Mutating a nanobody against arsenate reductase

The target is arsenate reductase from Planctomycetaceae, possibly a single domain of it: MATTVNWYYHRKNCNTCKKMEAFLEDQEANVKELTIANKVRYDGEKALELAQAASKVYIAKGKKLYAFDMKKDSPSDDELLKHMLGPHGNLRAPVVVKGKTLFVGFLEEEFTELF

The starting binder is a nanobody (VHH): QVQLVESGGGLVQAGGSLRLSCAASGFTFEIVTMAWYRQAPGKEREWVAAIYVRNGNIRYADSVKGRFTISRDNAKNTVYLQMNSLKPEDTAVYYCNVTEVNEDFILTDYWGQGTQVTVSA

Predicted structure:
């Protein structure tokens, strides 16, 4: 059964992005929009815009999953950015939007449960 | 039809003040961000200030902190930029920007036509 992915933000030559891509193939995902992070960089203001548009945000960082219910948790801008941005201050890849849920990074088991 | 109408630009001496307004209408979906950008001659457009509508948070570029104030009215139809202690380097065309999100999580940016701010030495 096909799963719709509204937006996929992919960086070439990124091991985590290769894992996300394989995961999306296993889910038989229909990706409506693809952005290549190597060519399109987003700053912290765009990252916050994406997070505020979402209902839920899941961020994989290392082996840890950070979860935010954007309606109930009221996370601070700094807490969101701390986990969403890479060392150069740009939005990390991979990023996937499914429905109103934003997924940043990748943890296979956790994302399988949430996806 | 989405419309953004800026006003309030003009010529002012350094140290002076201006208040920009942006009347926004015609949105069908949820507004996520209301913002001001500016573009000086020969430079790329740069972000100045934003209101993140869902949580009400306000953010400013470092170059304008303490001098500029973004606000919106209670009816949420108009966004303002109060610009104090203006400097010649603030000279630019100022653009109102509104972002909406539809039910398919597509974000769309709308831009005004811009209003000129000129700060003389």
């Amino acid at each position: 059964m096909a799963t719709t992915v509204n937006w996929y933000y992919h960086r070439k030559n990124c091991n985590t992005c290769k894992k996300m891509e394989a995961f999306l193939e296993d889910q038989e995902a229909n990706v409506k929009e693809l952005t290549i992070a190597n060519k399109v960089r987003y700053d912290g203001e765009k990252a916050l815009e994406l997070a505020q548009a979402a209902s839920k945000v899941y961020i994989a960082k290392g082996k840890k999953l950070y979860a935010f219910d954007m309606k109930k948790d009221s996370p601070s801008d700094d807490e969101l950015l701390k986990h969403m941005l890479g060392p150069h201050g740009n939005l990390r890849a991979p990023v996937v939007v499914k429905g109103k849920t934003l997924f940043v990074g990748f943890l296979e088991e956790e994302f399988t449960e949430l996806f | 039809q989405v419309q953004l109408v800026e006003s309030g630009g003009g010529l002012v001496q350094a140290g002076g003040s201006l208040r920009l307004s942006c009347a926004a209408s015609g949105f069908t979906f949820e507004i996520v961000t209301m913002a001001w950008y500016r573009q000086a001659p020969g430079k790329e457009r740069e972000w100045v200030a934003a209101i993140y509508v869902r949580n009400g948070n306000i953010r400013y570029a470092d170059s304008v902190k303490g001098r500029f104030t973004i606000s919106r009215d209670n009816a949420k139809n108009t966004v303002y930029l109060q610009m104090n202690s203006l400097k010649p380097e603030d000279t630019a065309v100022y653009y109102c920007n509104v972002t909406e999100v539809n039910e398919d999580f597509i974000l769309t940016d709308y831009w005004g036509q811009g209003t000129q701010v000129t700060v003389s030495a």

Residues are numbered sequentially along each chain, not by an antibody scheme. The site centres on a helical stretch of the target, from E45 to A53. Its E45 and E49 form an acidic surface with nearby D77, while its L50, A53, A54 and V97 offer a nonpolar patch.

In the starting binder, Y52 and R59 of the CDR2 loop face the acids, and F105 of CDR3 rests on the patch. Each candidate is built on the current lead, meaning the best design so far, and compared with it. All structures and binding changes here are computed, and none has been confirmed by measurement.

1. Q: What does E103→Y do in the binder's CDR3?

A: Predicted affinity decreases, so the starting design remains the current lead. Neither side chain makes a lasting contact with the target. Elsewhere, binder R54 gains a hydrogen bond to the backbone of target A53 and binder V32 leaves target E49, but these changes offer no clear explanation.

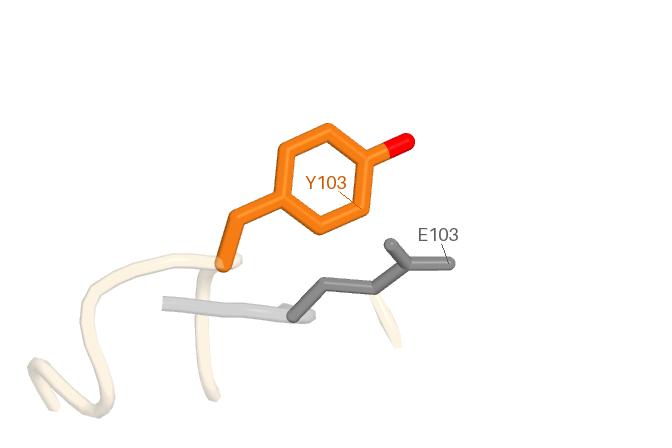
Binder E103→Y, with the old side chain gray and the new one orange; target residues, blue in close-ups, are too distant to appear here. Only one of the repeated predictions is pictured each time, with dashes for its possible hydrogen bonds; some don't hold up in repeat predictions, and the text doesn't count them.

2. Q: How does N55→A/R59→T in CDR2 fare?

A: It is predicted to be strongly deleterious, and the binder can no longer be placed reliably. N55 only grazes the target, whereas R59 forms salt bridges with target E45 and D77. Losing that long, positive side chain is a plausible cause, although the pair does not isolate it.

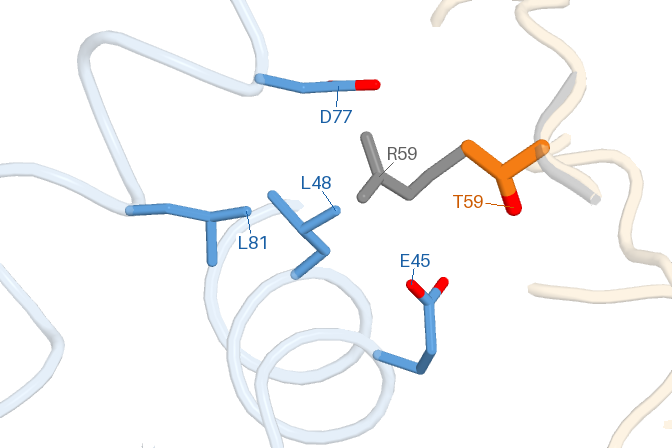
Binder R59→T, laid onto the earlier pose, with target E45, L48, D77 and L81.

3. Q: What about N55→K on its own?

A: This mutation is expected to hurt. The lysine lies against target Q52, hydrogen-bonds to the backbone of target P75 and pairs with target D77. Next door, binder R54 trades a backbone hydrogen bond with target A54 for one with A53. The new contacts look favorable and do not explain the result.

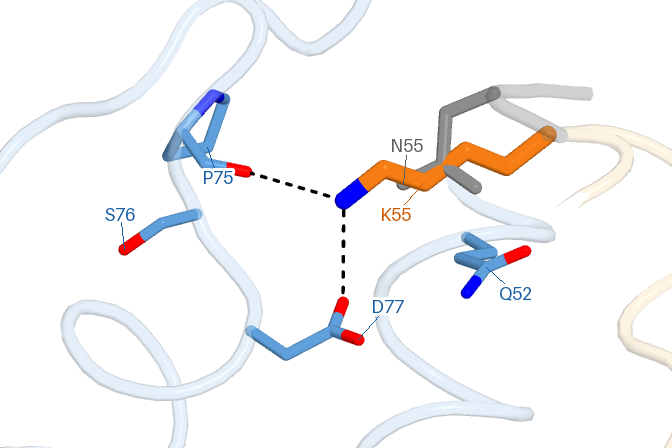
Binder N55→K with target Q52, P75, S76 and D77.

4. Q: What happens with N55→V/T99→I, spanning CDR2 and CDR3?

A: Predicted affinity decreases sharply, and no dependable bound arrangement emerges. In the current lead, N55 brushes target Q52 and D77, and T99 rests against target E49. Greasy, branched side chains may suit these polar neighbors poorly, but their effects cannot be separated.

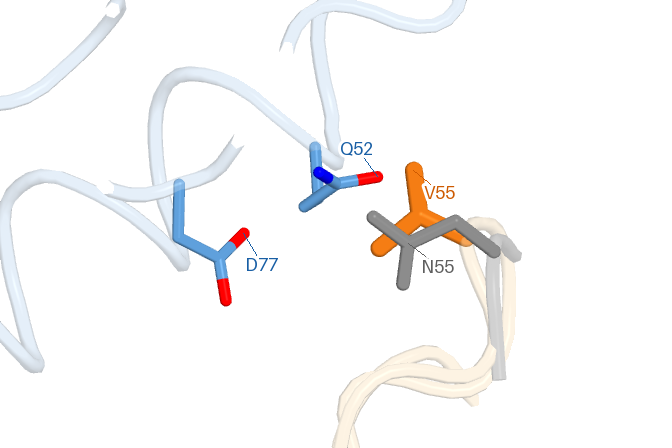
Binder N55→V, laid onto the earlier pose, with target Q52 and D77.

5. Q: How does the CDR3 pair D104→Y/F105→L compare?

A: This candidate is far less likely to bind, by the model, and its position on the target is uncertain. In the current lead, the D104 backbone hydrogen-bonds to target N6, and F105 covers target A53, A54 and V97. Losing the acid, the ring or both could be responsible.

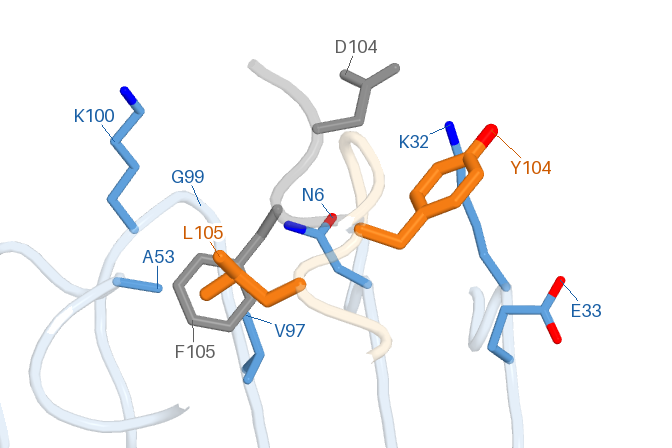
Binder D104→Y/F105→L with target N6, K32, A53 and V97.

6. Q: What does D104→R do alone?

A: It is expected to hurt badly, leaving no well-defined complex. D104 bonds to target N6 through its backbone, which arginine could also do, so that contact is not enough to explain the result. A small acid may simply fit better near the target's positive K32.

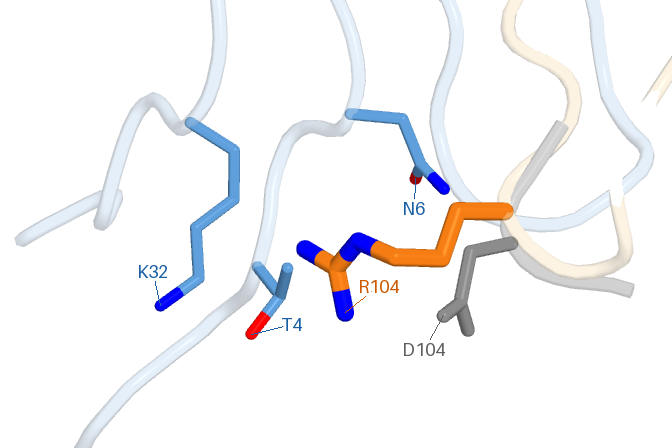
Binder D104→R with target T4, N6 and K32.

7. Q: What comes of R59→K/F105→Y?

A: The pair is predicted to be highly deleterious, with no trustworthy placement of the binder. Lysine keeps the charge but has less reach and fewer hydrogen-bond donors for target E45 and D77. Tyrosine brings a hydroxyl to the nonpolar patch. Either difference could matter.

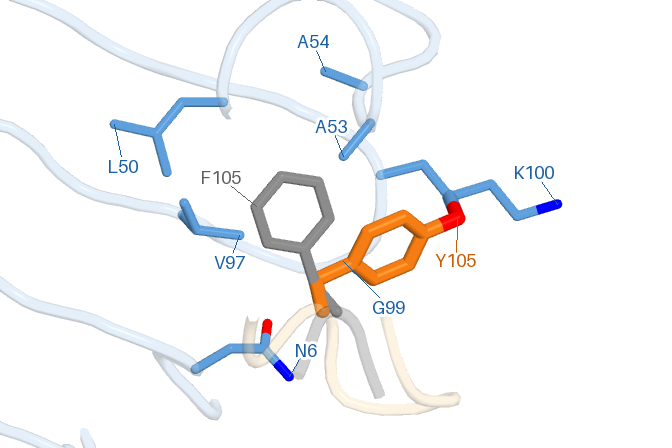
Binder F105→Y with target L50, A53, A54 and V97.

8. Q: How does Y52→I/N55→R in CDR2 turn out?

A: Predicted affinity decreases steeply, and the model finds no convincing pose. Binder Y52 hydrogen-bonds to target E45 and lies against target L48, E49 and Q52. Isoleucine has neither its ring nor its hydroxyl, though the bulky arginine at 55 may share the blame.

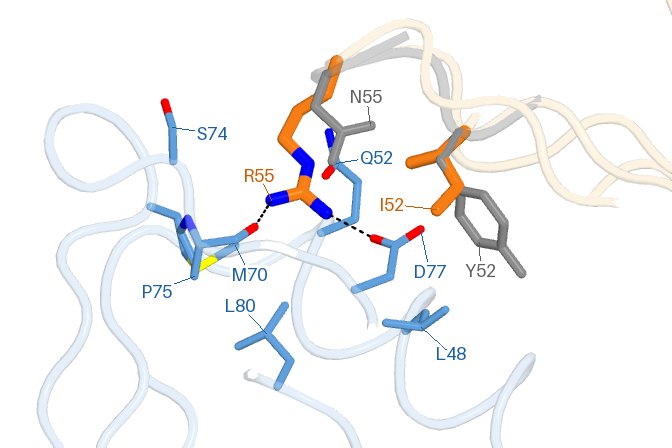
Binder Y52→I/N55→R with target L48, Q52, P75 and D77.

9. Q: What does A50→K/V53→R do in the same loop?

A: Predicted affinity increases, and both mutations enter the current lead. Neither original residue holds a contact with the target. K50 now forms a salt bridge with target E45, while R53 stays unengaged. Meanwhile, binder Y52 loses its hydrogen bonds to target E45, and binder V32 leaves target E49. Positive charge beside the acids probably helps, but neither mutation is tested alone.

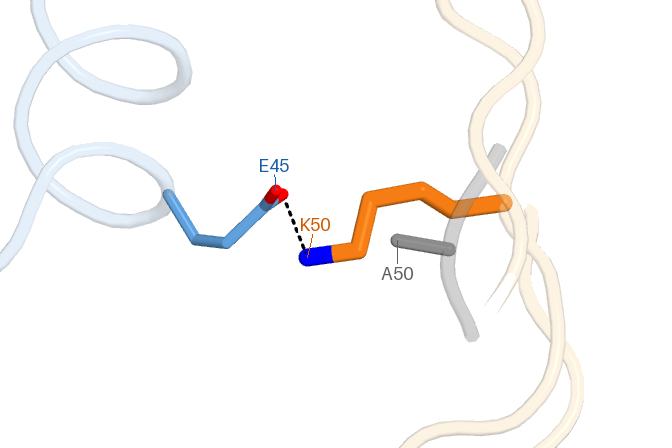
Binder A50→K with target E45.

10. Q: What is the effect of F105→Y/L107→I in CDR3?

A: The model makes this candidate much less likely to bind. Y105 stays on the patch and hydrogen-bonds to the backbone of target L50 and A54, while residue 107 moves from target E49 and A53 to Y42 and L50. Other contacts appear, but binder K50 loses its salt bridge to target E45. The rearrangement may cost more than the new bonds return.

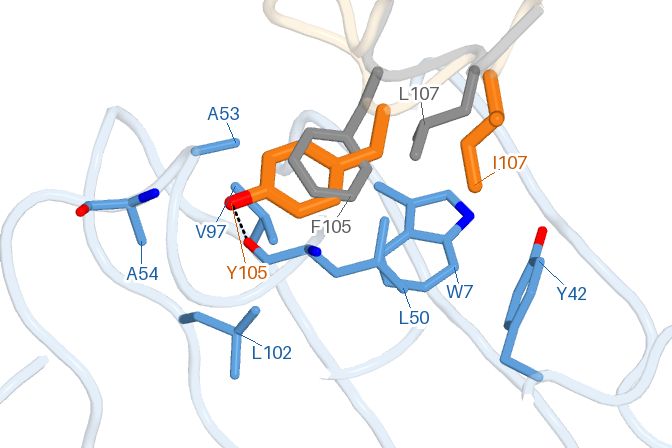
Binder F105→Y/L107→I, with the old binder laid onto the new pose, beside target W7, Y42, L50 and A54.

11. Q: How does K50→R/N102→Y fare?

A: It is predicted to be deleterious. R50 keeps the salt bridge to target E45 and also reaches D77. However, Y102 gives up a faint contact with target K100, and binder R54 loses its hydrogen bond to the backbone of target Q52. Which mutation is responsible remains unclear.

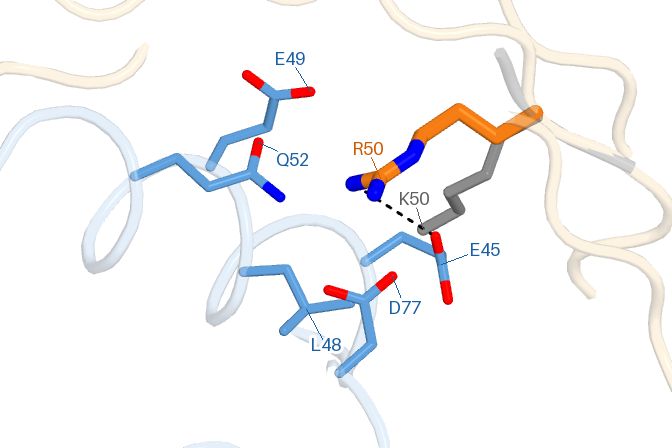
Binder K50→R, with the old binder laid onto the new pose, beside target E45, E49 and D77.

12. Q: What happens with F105→I alone?

A: Predicted affinity decreases. Isoleucine still meets target A53, V97 and K100 but misses L50 and A54. Binder Y52 and N57 gain contacts, while binder K50 loses its bridge to target E45. The smaller side chain appears to fill the patch less well than the ring.

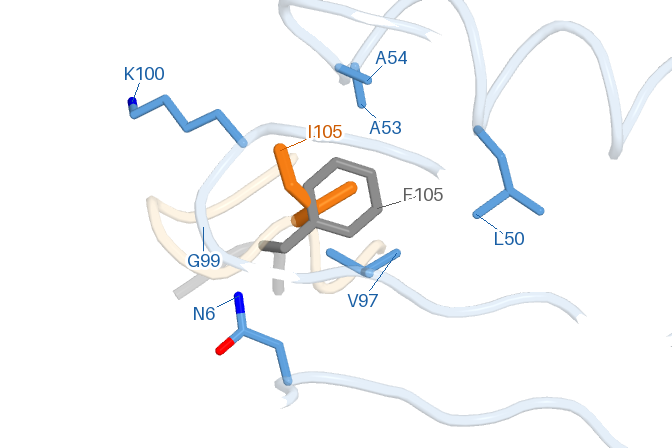
Binder F105→I with target L50, A53, A54, V97 and K100.

13. Q: And R59→L alone?

A: The mutation is expected to hurt. Leucine still touches target E45, but the salt bridges to target E45 and D77 disappear, along with the contact to L48. This suggests that arginine's charge and reach both count.

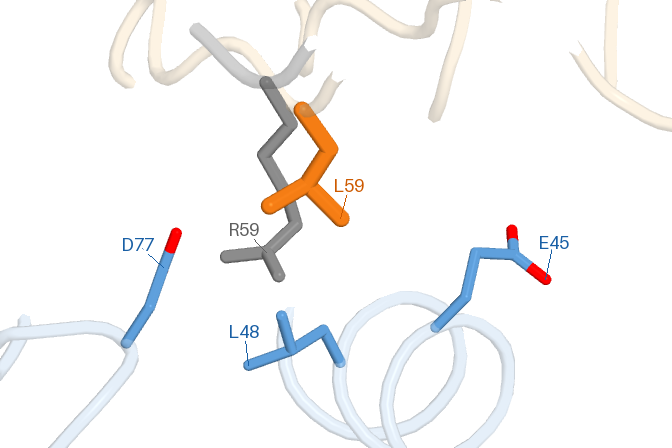
Binder R59→L with target E45, L48 and D77.

14. Q: What does I58→T do in CDR2?

A: It is predicted to be beneficial and joins the current lead. Neither isoleucine nor the smaller, more polar threonine keeps a contact with the target, so the interface does not explain the gain.

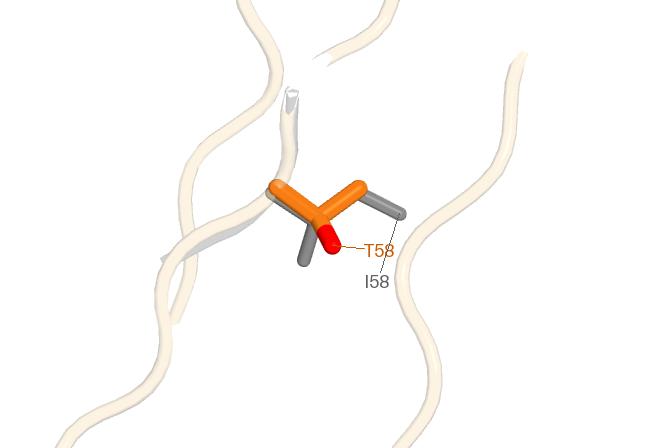
Binder I58→T, with no target residue close enough to draw.

15. Q: How does F105→K compare?

A: Binding becomes far less likely, by the model, and no reliable complex is found. F105 nestles among target L50, A53, A54, V97 and K100. Lysine would put a charge on this largely nonpolar surface, beside another lysine, which is probably costly.

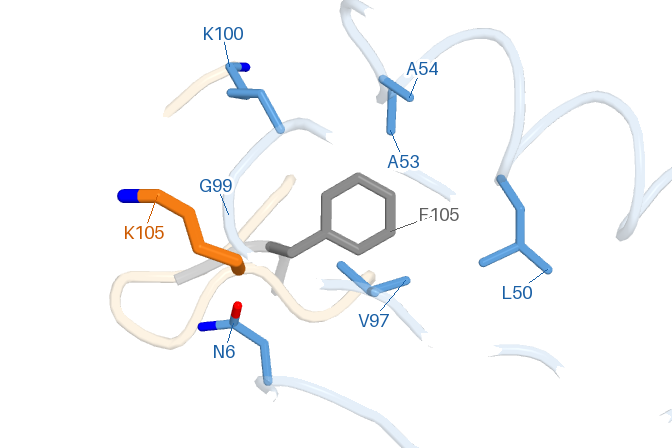
Binder F105→K with target L50, A53, A54, V97 and K100.

16. Q: What comes of N102→D in CDR3?

A: Predicted affinity decreases. Like the asparagine, the aspartate only skims target K100, and no salt bridge forms. Binder N57 gains a hydrogen bond to the backbone of target P75, while binder R54 loses contacts with target Q52 and M70. Any cause may therefore be indirect.

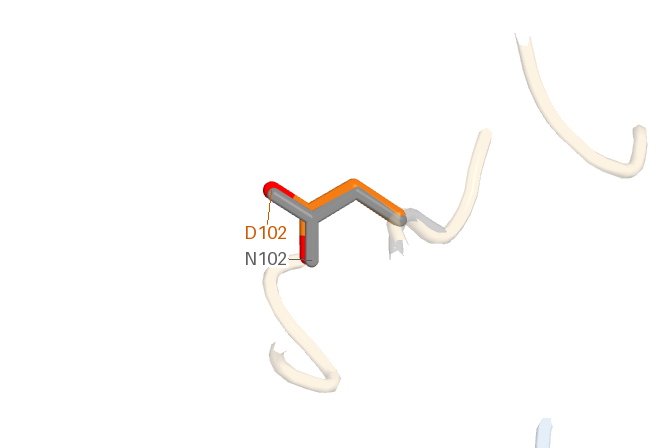
Binder N102→D, with no target residue near enough to show.

17. Q: What about T33→N/E103→Q, in CDR1 and CDR3?

A: This pair is expected to help, and the candidate becomes the current lead. N33 hydrogen-bonds to target E49, where T33 has no lasting contact in the previous lead. Residue 103 goes from brushing target K100 to brushing N6. The pose also shifts: binder Y37 engages target D43 and binder K50 gains a salt bridge to target E49, while binder E30 leaves target K100 and binder V32 leaves target Q52 and A53. A better fit to the acids may explain the gain, though neither mutation can be credited alone.

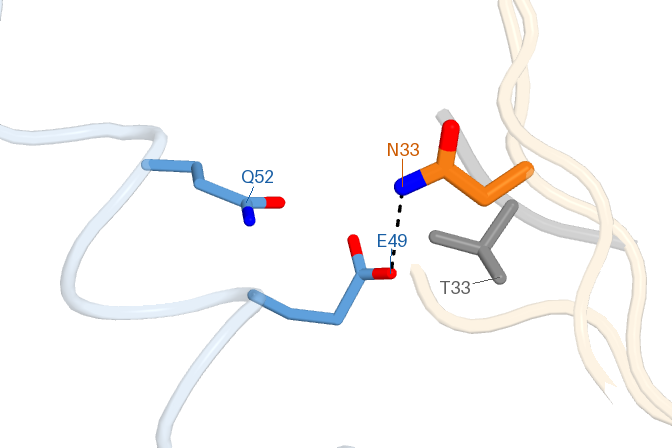
Binder T33→N, with the old binder laid onto the new pose, beside target E49 and Q52.

18. Q: How does N33→E/R59→M turn out?

A: Predicted affinity decreases greatly, and the binder's placement becomes uncertain. Glutamate would set a negative charge against target E49, and methionine cannot replace the salt bridges from R59 to target E45, D77 and D78. Both could contribute.

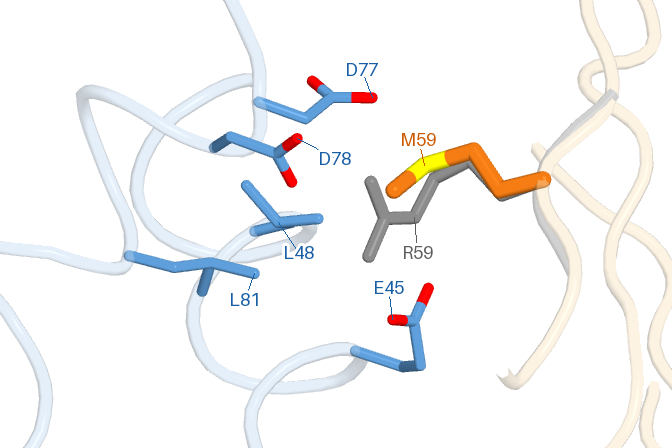
Binder R59→M, laid onto the earlier pose, with target E45, L48, D77 and D78.

The best design overall is candidate 17, which carries T33→N/A50→K/V53→R/I58→T/E103→Q and is predicted to bind far better than the start.

Its sequence is: QVQLVESGGGLVQAGGSLRLSCAASGFTFEIVNMAWYRQAPGKEREWVAKIYRRNGNTRYADSVKGRFTISRDNAKNTVYLQMNSLKPEDTAVYYCNVTEVNQDFILTDYWGQGTQVTVSA

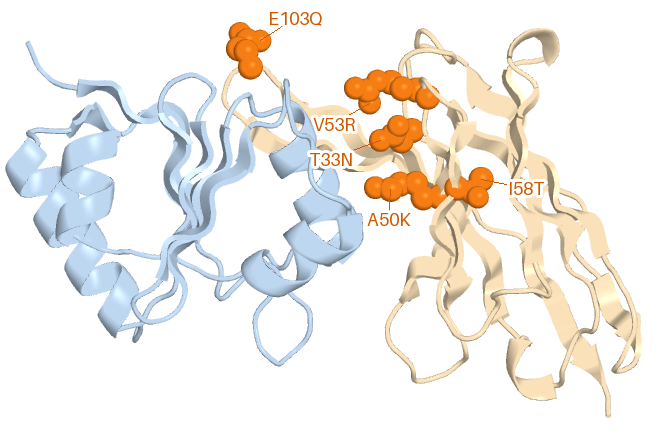
The whole final complex, with the target pale blue, the binder pale orange and side chains that differ from the start as orange spheres.

What does this target want from a binder? Along its acidic surface, the predictions favor positive charges and hydrogen-bond donors. Binder R59 pairs with target E45, D77 and D78, and binder K50 with target E45 and E49. Around them, binder N33 bonds to target E49, binder Y37 to target D43 and K46, and binder Y52 to target Q52 and D77.

On the nonpolar patch, the predictions favor phenylalanine at binder position 105, flanked in the final model by the binder's hydrophobic V101, I106 and L107. Acids have a place where the target offers lysines: binder D104 pairs with target K32, and binder D109 with target K46.

The clearest things to avoid are replacing binder R59, making binder F105 smaller or charged, and reversing the charge of binder D104. Every candidate that changes binder N55 or N102, or puts tyrosine at 105, also has lower predicted affinity, though most carry a second mutation. An extra salt bridge is no guarantee of a predicted gain, so each mutation is best judged across the whole interface.